Side-chain replacements in a minibinder against an ArnR1-like domain

The target was an ArnR1-like winged helix-turn-helix domain-containing protein from the TACK group, with this sequence: MRPDIIVIARILDALYNEGRMKKTHLQMASRLNYPAFIKYIEWLQEKKLVRLIEDKDGEYLELTQQGRESYERVVTWLKDYLGKL

The starting binder was a 92-residue miniprotein: GEEEEFEDFAVRFFRSQGLSDEQLFFAFLLARQKYRDPRFRERVRSLLEGIRRGDEKAYEEIERLLAPILRRAVRSWREHGGDFDLFRDLRQ

Co-folded model of the target and the binder:
């Protein structure tokens, strides 16, 4: 699979800002149909950036510790740049 | 909505500029963050209305508005891109 980097950005940013999210909610943020969305989630799980959490209300998705730390470094740097614009 | 319309326009513009995936990722996120600025958002809204009407000047102006974001993304990646573990993780 060769993922679209913009789709990856939407998914990671949504999870970073929202925390854990229901699959349907994250799918909406990704703008993907369900089969495509599942492929992206499986790919992100393989990369150890996203994990599945099972709860009473169903399944949730969230950033792993690695995913959160890696993405936060980008976000922190972004904020510094916007402050200088 | 308008945010999605802006993002779609911005992505098309950035892709037309031949960015690498990493540069595109950064430019996209910068554009999203800039869109949170009310002054920027209001100006974009006006320009998008012009683009819907086929106003070529509005099209050119929104590209001029995006150019600083593009240049920052390219320069930033060139200077700091190797520092982001995220892209290494994505490549594994």
């Amino acid at each position: 699979m060769r993922p679209d980097i913009i789709v990856i950005a939407r998914i990671l940013d949504a999870l970073y800002n929202e925390g854990r999210m229901k699959k349907t909610h994250l799918q909406m943020a990704s703008r993907l149909n369900y089969p495509a969305f599942i492929k992206y989630i499986e790919w992100l799980q393989e990369k150890k950036l996203v994990r599945l959490i099972e709860d009473k209300d169903g399944e949730y998705l969230e950033l792993t510790q690695q995913g959160r730390e890696s993405y936060e470094r980008v976000v922190t740097w972004l904020k510094d740049y916007l402050g200088k614009l | 909505g308008e945010e999605e319309e802006f993002e779609d326009f911005a992505v098309r513009f950035f892709r037309s500029q031949g960015l690498s995936d990493e540069q595109l990722f950064f430019a996209f996120l910068l554009a999203r963050q800039k869109y949170r600025d009310p002054r920027f958002r209001e100006r974009v809204r006006s320009l998008l209305e012009g683009i819907r009407r086929g106003d070529e000047k509005a099209y050119e102006e929104i590209e001029r508005l995006l150019a600083p974001i593009l240049r920052r993304a390219v320069r930033s990646w060139r200077e700091h891109g190797g520092d982001f573990d995220l892209f290494r993780d994505l490549r594994q």

The site was mostly helical, combining nonpolar target residues such as I5, I6, A9, V74 and L78 with charged ones such as D4, D13 and R31. Binder helix 2 lay across the nonpolar surface, helix 1 formed salt bridges, helix 4 met target W77 and Y81, and helix 5 reached target W43 and L49.

All structures and outcomes here were computed by prediction, and none was measured. Each mutant was built on the baseline, meaning the best design up to that point, and compared with it.

The binder bearing Q17R+E56R+F84S+D89I was predicted to engage the target more tightly than the starting design. Binder positions 17 and 56 made no steady contact before or after, and F84S, in a loop, gave up packing on target R73, V74 and W77. In helix 5, D89I traded hydrogen bonds to target Q66 and S70 for packing on K47 and Q66, while keeping L49. A nonpolar side chain may suit that patch, but no replacement could be credited alone. All four entered the baseline.

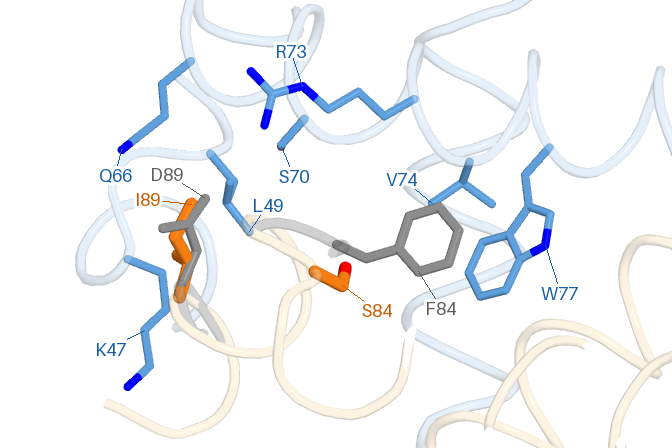
D89I and F84S near target K47, L49, Q66 and W77, with old side chains gray, new ones orange and target residues blue. Dashes in these pictures mark polar contacts in a single prediction; the text counts only contacts that most of the models share.

With F25D+F26L+R32M+I89L, predicted binding deteriorated sharply. The complex could not be modelled reliably, so the new contacts were unknown. In the baseline, binder F25 and F26 covered nonpolar target residues including I5, Y71 and L78, R32 paired with target D13, and I89 lay against target L49. Putting a charge at position 25 was a plausible cause, since burying an unpaired carboxylate is costly.

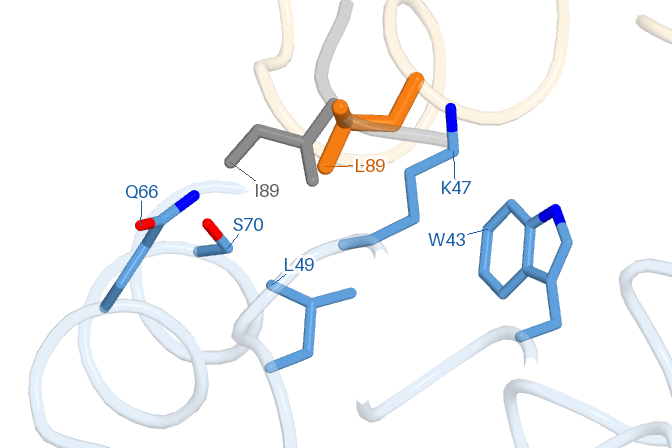
I89L with target W43, K47, L49, Q66 and S70.

For E4T+F28W+I69W+H80M, the predicted outcome was a loss of affinity. Binder T4 still touched target R31, W69 found no steady partner, and M80 stayed on target W77 without the histidine's hydrogen bond. W28 added target D13 to its contacts, while neighboring binder L29 left D13 and Y71 for V75. The larger ring may have disturbed the seating of helix 2.

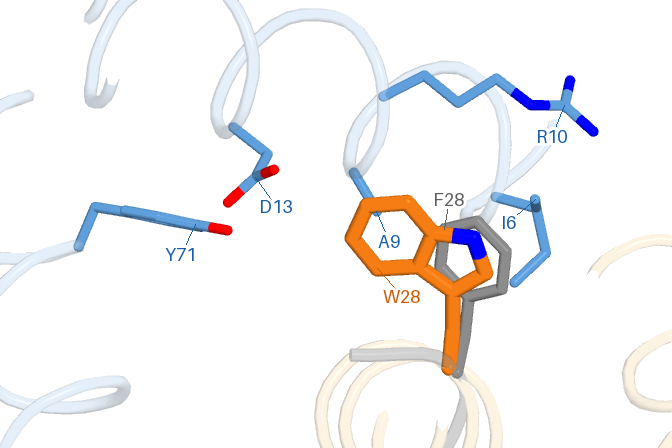
F28W with target I6, A9, R10 and D13.

In the F28D+L29W+R72Q+L90F mutant, the modelled hold on the target was about the same, and the baseline stayed. Binder D28 lost target A9 but formed a salt bridge with R10, while W29 reached target V75, L78, K79 and L82. Binder Q72 ended a like-charge approach to target K84 but lost Y81, and F90 exchanged target I8 for P3, D4 and I5. Gains and losses may have cancelled.

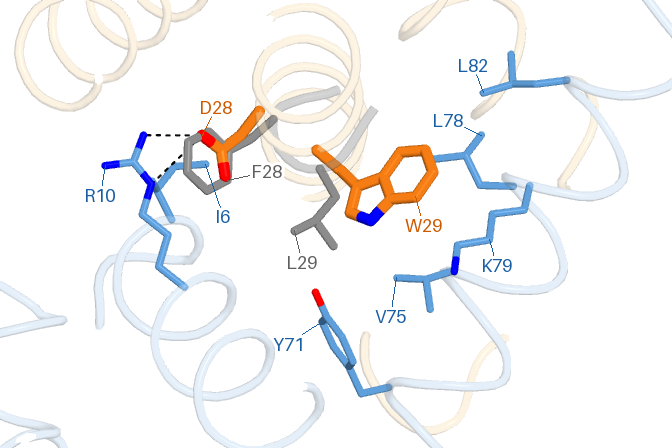
L29W and F28D with target I6, R10, V75, L78 and L82.

The binder carrying E4D+L86E+L90A+Q92E was predicted to engage the target far less tightly. Binder D4 gained a salt bridge to target R31, but E86 abandoned target L12, L49 and S70 for R73, and A90 left target I8 and W43 for I5. Binder E92 lost a backbone hydrogen bond to target K47. Removing both leucines probably deprived helix 5 of its nonpolar anchors.

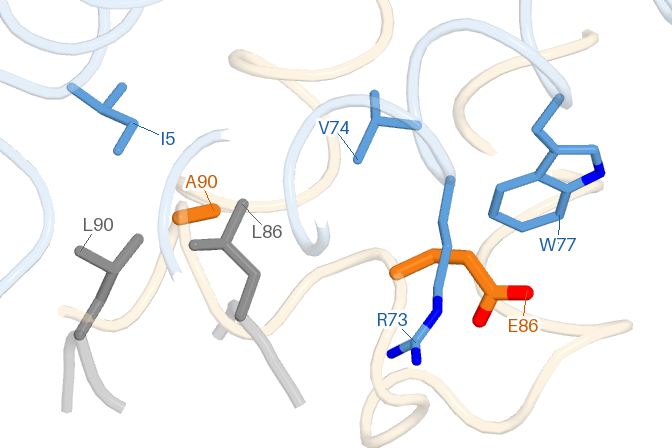
L86E and L90A near target I5, R73, V74 and W77, with the old binder overlaid on the new pose.

With G82P, predicted binding remained essentially unchanged, and the replacement was not kept. The glycine, in binder helix 4, had no steady partner, whereas proline rested on target V74 and W77. Binder D83 gained a salt bridge to target R73, but binder E79 and H80 lost their contacts with target Y81 and W77, respectively. Contacts apparently moved around without net benefit.

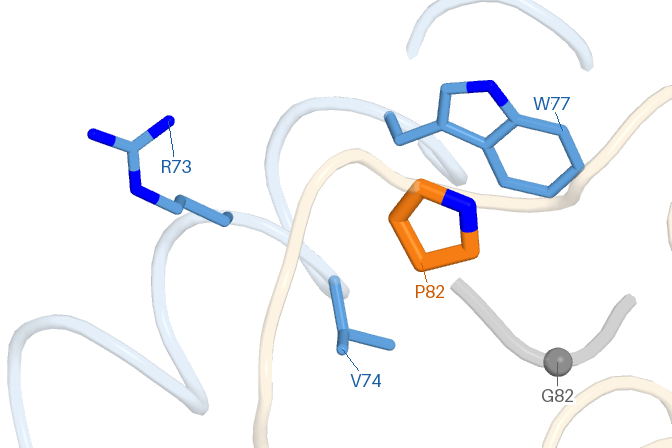
G82P near target R73, V74 and W77, with the old binder overlaid on the new pose.

For D8T+L24N+K34L+I89L, the prediction was a large loss of affinity. Binder T8 lost the salt bridge to target R31, N24 only grazed target I5 and I6, and L34 lost the hydrogen bond to the backbone of target L85. Binder L89 kept target L49 and Q66 but not K47. With several separate attachments weakened, the blame could not be divided.

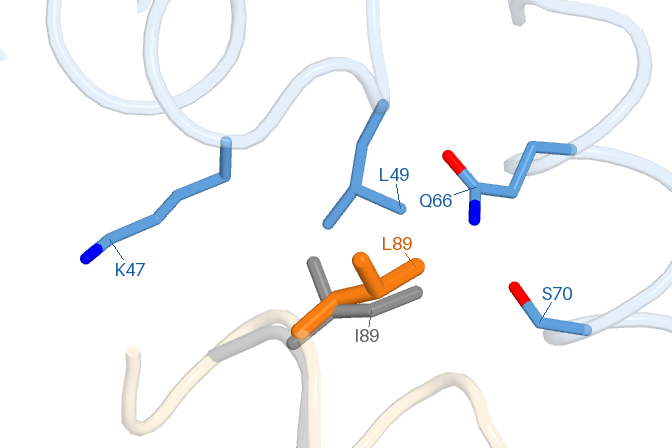
I89L with target K47, L49, Q66 and S70.

In the I89V mutant, the computed hold on the target hardly changed, so isoleucine stayed. The shorter valine retained target K47 and L49 and lost Q66, suggesting that reaching Q66 mattered little.

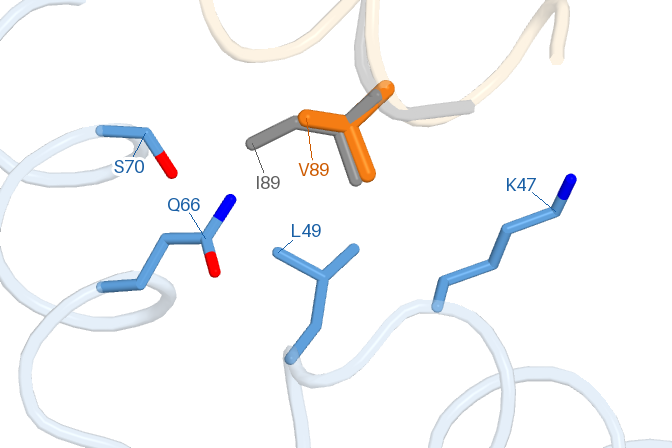
I89V with target K47, L49, Q66 and S70.

The binder bearing D8L+F25Y+F26M+L29V was predicted to engage the target much more weakly. Binder L8 could not pair with target R31. In helix 2, Y25 lost target I8, M26 kept W77 but lost L78 and Y81, and V29 lost D13. The missing salt bridge and thinner nonpolar packing were both possible causes.

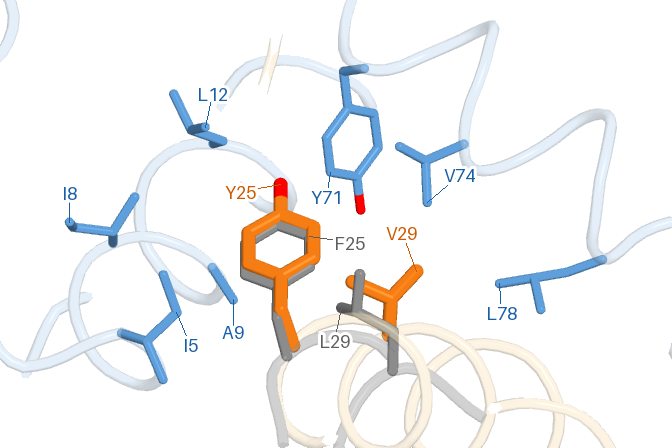
F25Y and L29V with target I5, I8, A9, Y71 and L78.

With F28I, predicted binding deteriorated. The binder's phenylalanine had spanned target I6, A9 and R10, whereas isoleucine touched only I6. New contacts elsewhere, including a salt bridge from binder E7 to target R10, did not compensate. Being nonpolar was apparently not enough here, and the ring's shape and reach seemed to matter.

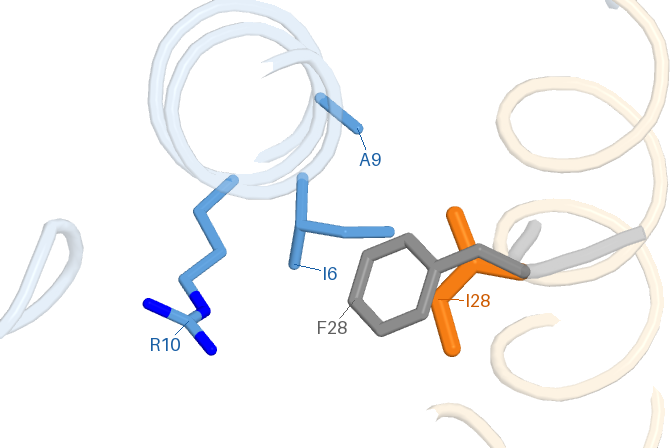
F28I with target I6, A9 and R10.

For I89M, the predicted outcome was no real change in affinity, and the baseline stood. Methionine kept target L49 and Q66 and exchanged K47 for K48. Together with the valine result, this suggested that binder position 89 tolerated nonpolar side chains of different lengths.

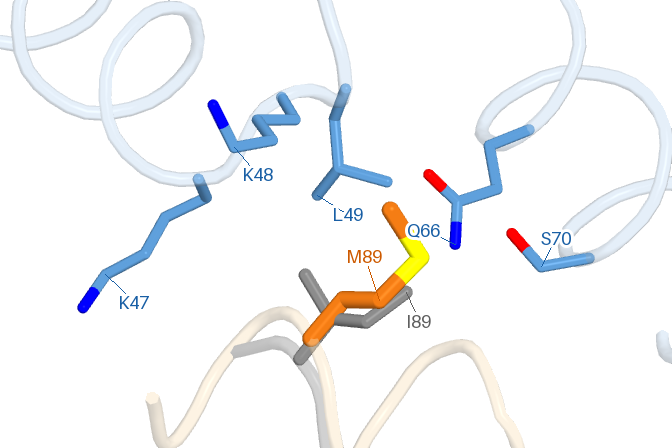
I89M with target K47, K48, L49 and Q66.

In the L29V mutant, the modelled hold on the target was stronger. Valine stayed on target Y71 and L78 but no longer pressed on the charged D13. Along helix 2, binder F25 gained target L12, L30 gained L85 and K34 gained L82, so the smaller side chain may have let the helix settle better. L29V joined the baseline. Its earlier failure alongside D8L+F25Y+F26M showed how a group of replacements can hide a useful one.

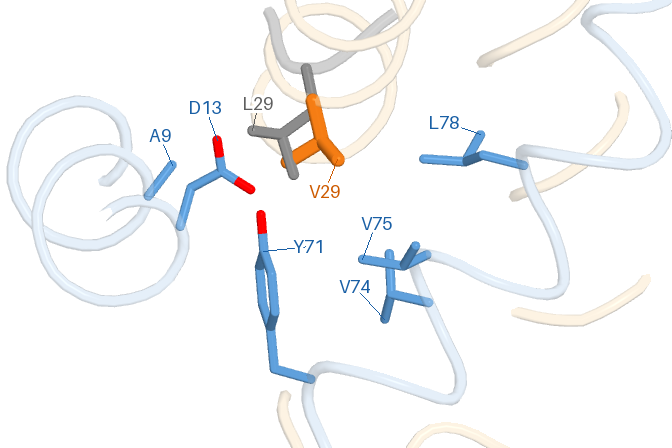
L29V with target D13, Y71, V74 and L78.

The binder carrying K34L was predicted to engage the target far less tightly than this new baseline. The lysine, in helix 2, had lain along target L82 and L85 and hydrogen-bonded to the L85 backbone, whereas leucine kept only L82. Binder E7 also lost its salt bridge to target R31. Lysine probably suited the position by offering both a nonpolar stem and a hydrogen-bonding tip.

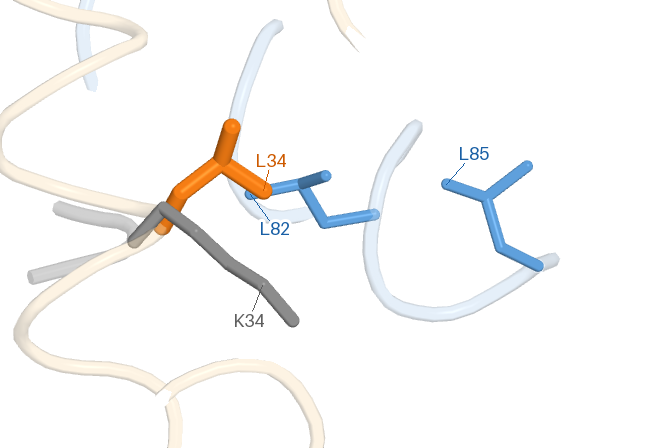
K34L with target L82 and L85.

With F28D, predicted binding fell steeply. Aspartate touched only target I6, losing A9 and R10, and binder R32 came close to the like-charged R10. F28D had been tolerated in the earlier four-replacement mutant, where it formed a salt bridge with R10 and had tryptophan beside it. Here it had neither, which may explain why the lost ring cost so much.

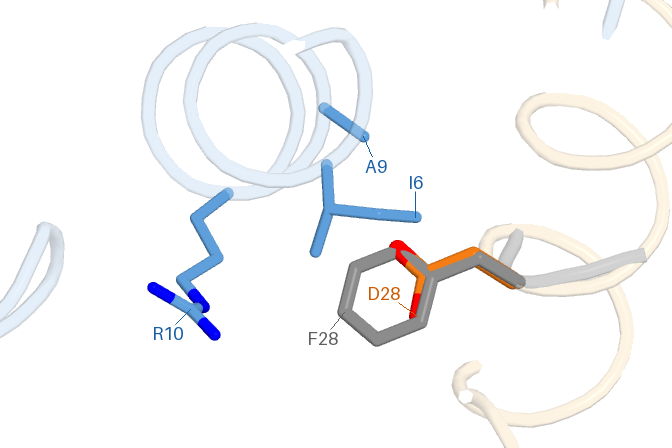
F28D with target I6, A9 and R10.

For D21E, the prediction was roughly unchanged affinity, and aspartate was retained. The longer acid, in binder helix 2, only brushed target I5, and binder F25 lost target L12. Neither contact appeared decisive.

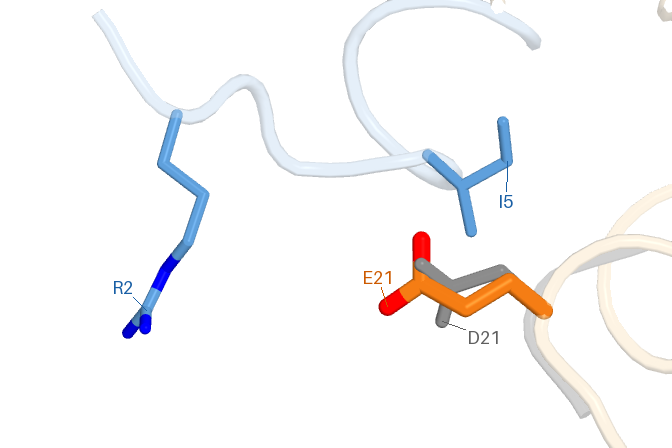
D21E with target R2 and I5.

In the F25V+R75V+D83Y+L90D mutant, the computed hold on the target was far weaker. The binder shifted its pose, and V25 kept only target I5, losing A9, L12, Y71 and V74. Binder V75, Y83 and D90 had no steady partners, giving up target Y81, R73 and W77, and I8 and W43, respectively. Shrinking one nonpolar anchor and charging another probably contributed, though neither was tested alone.

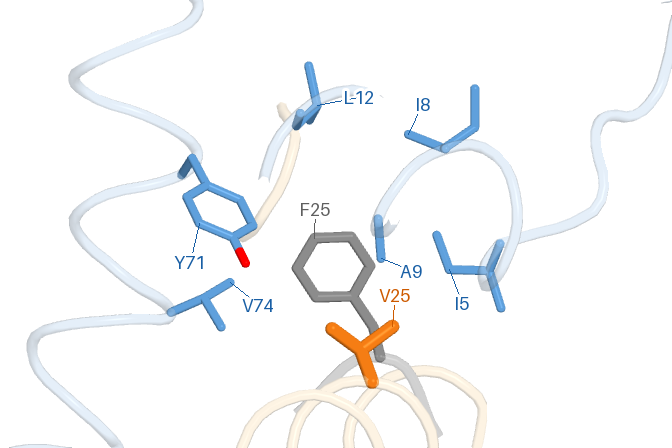
F25V with target I5, A9, L12, Y71 and V74.

The best design was therefore Q17R+L29V+E56R+F84S+D89I, which had a confidently modelled interface and was predicted to bind better than the start: GEEEEFEDFAVRFFRSRGLSDEQLFFAFVLARQKYRDPRFRERVRSLLEGIRRGDRKAYEEIERLLAPILRRAVRSWREHGGDSDLFRILRQ

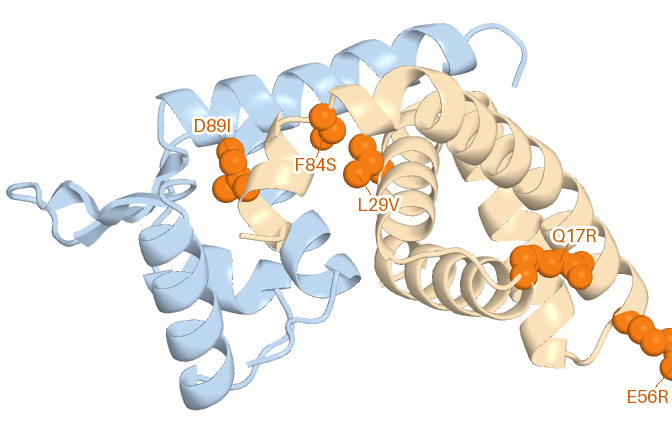
The final complex, with the target pale blue, the binder pale orange and side chains that differ from the start as orange spheres.

Against this target, the predictions favored a nonpolar core on binder helix 2. Single replacements supported phenylalanine at 28 over target I6, A9 and R10, valine rather than leucine at 29 against target Y71 and L78, and lysine at 34 reaching the backbone of target L85. Binder position 89, beside target L49, accepted isoleucine, valine or methionine.

Evidence from grouped replacements was less certain, but favored keeping binder F25 and F26 on the central nonpolar surface, L24 on target I5 and I6, and L86 and L90 as the anchors of helix 5. Around that core, the best design retained salt bridges from binder D8 to target R31 and from binder R32 to target D13. The predictions argued against shrinking the aromatic anchors, placing unpaired acids on nonpolar patches, and replacing a hydrogen-bonding lysine with leucine merely because its neighbors were nonpolar.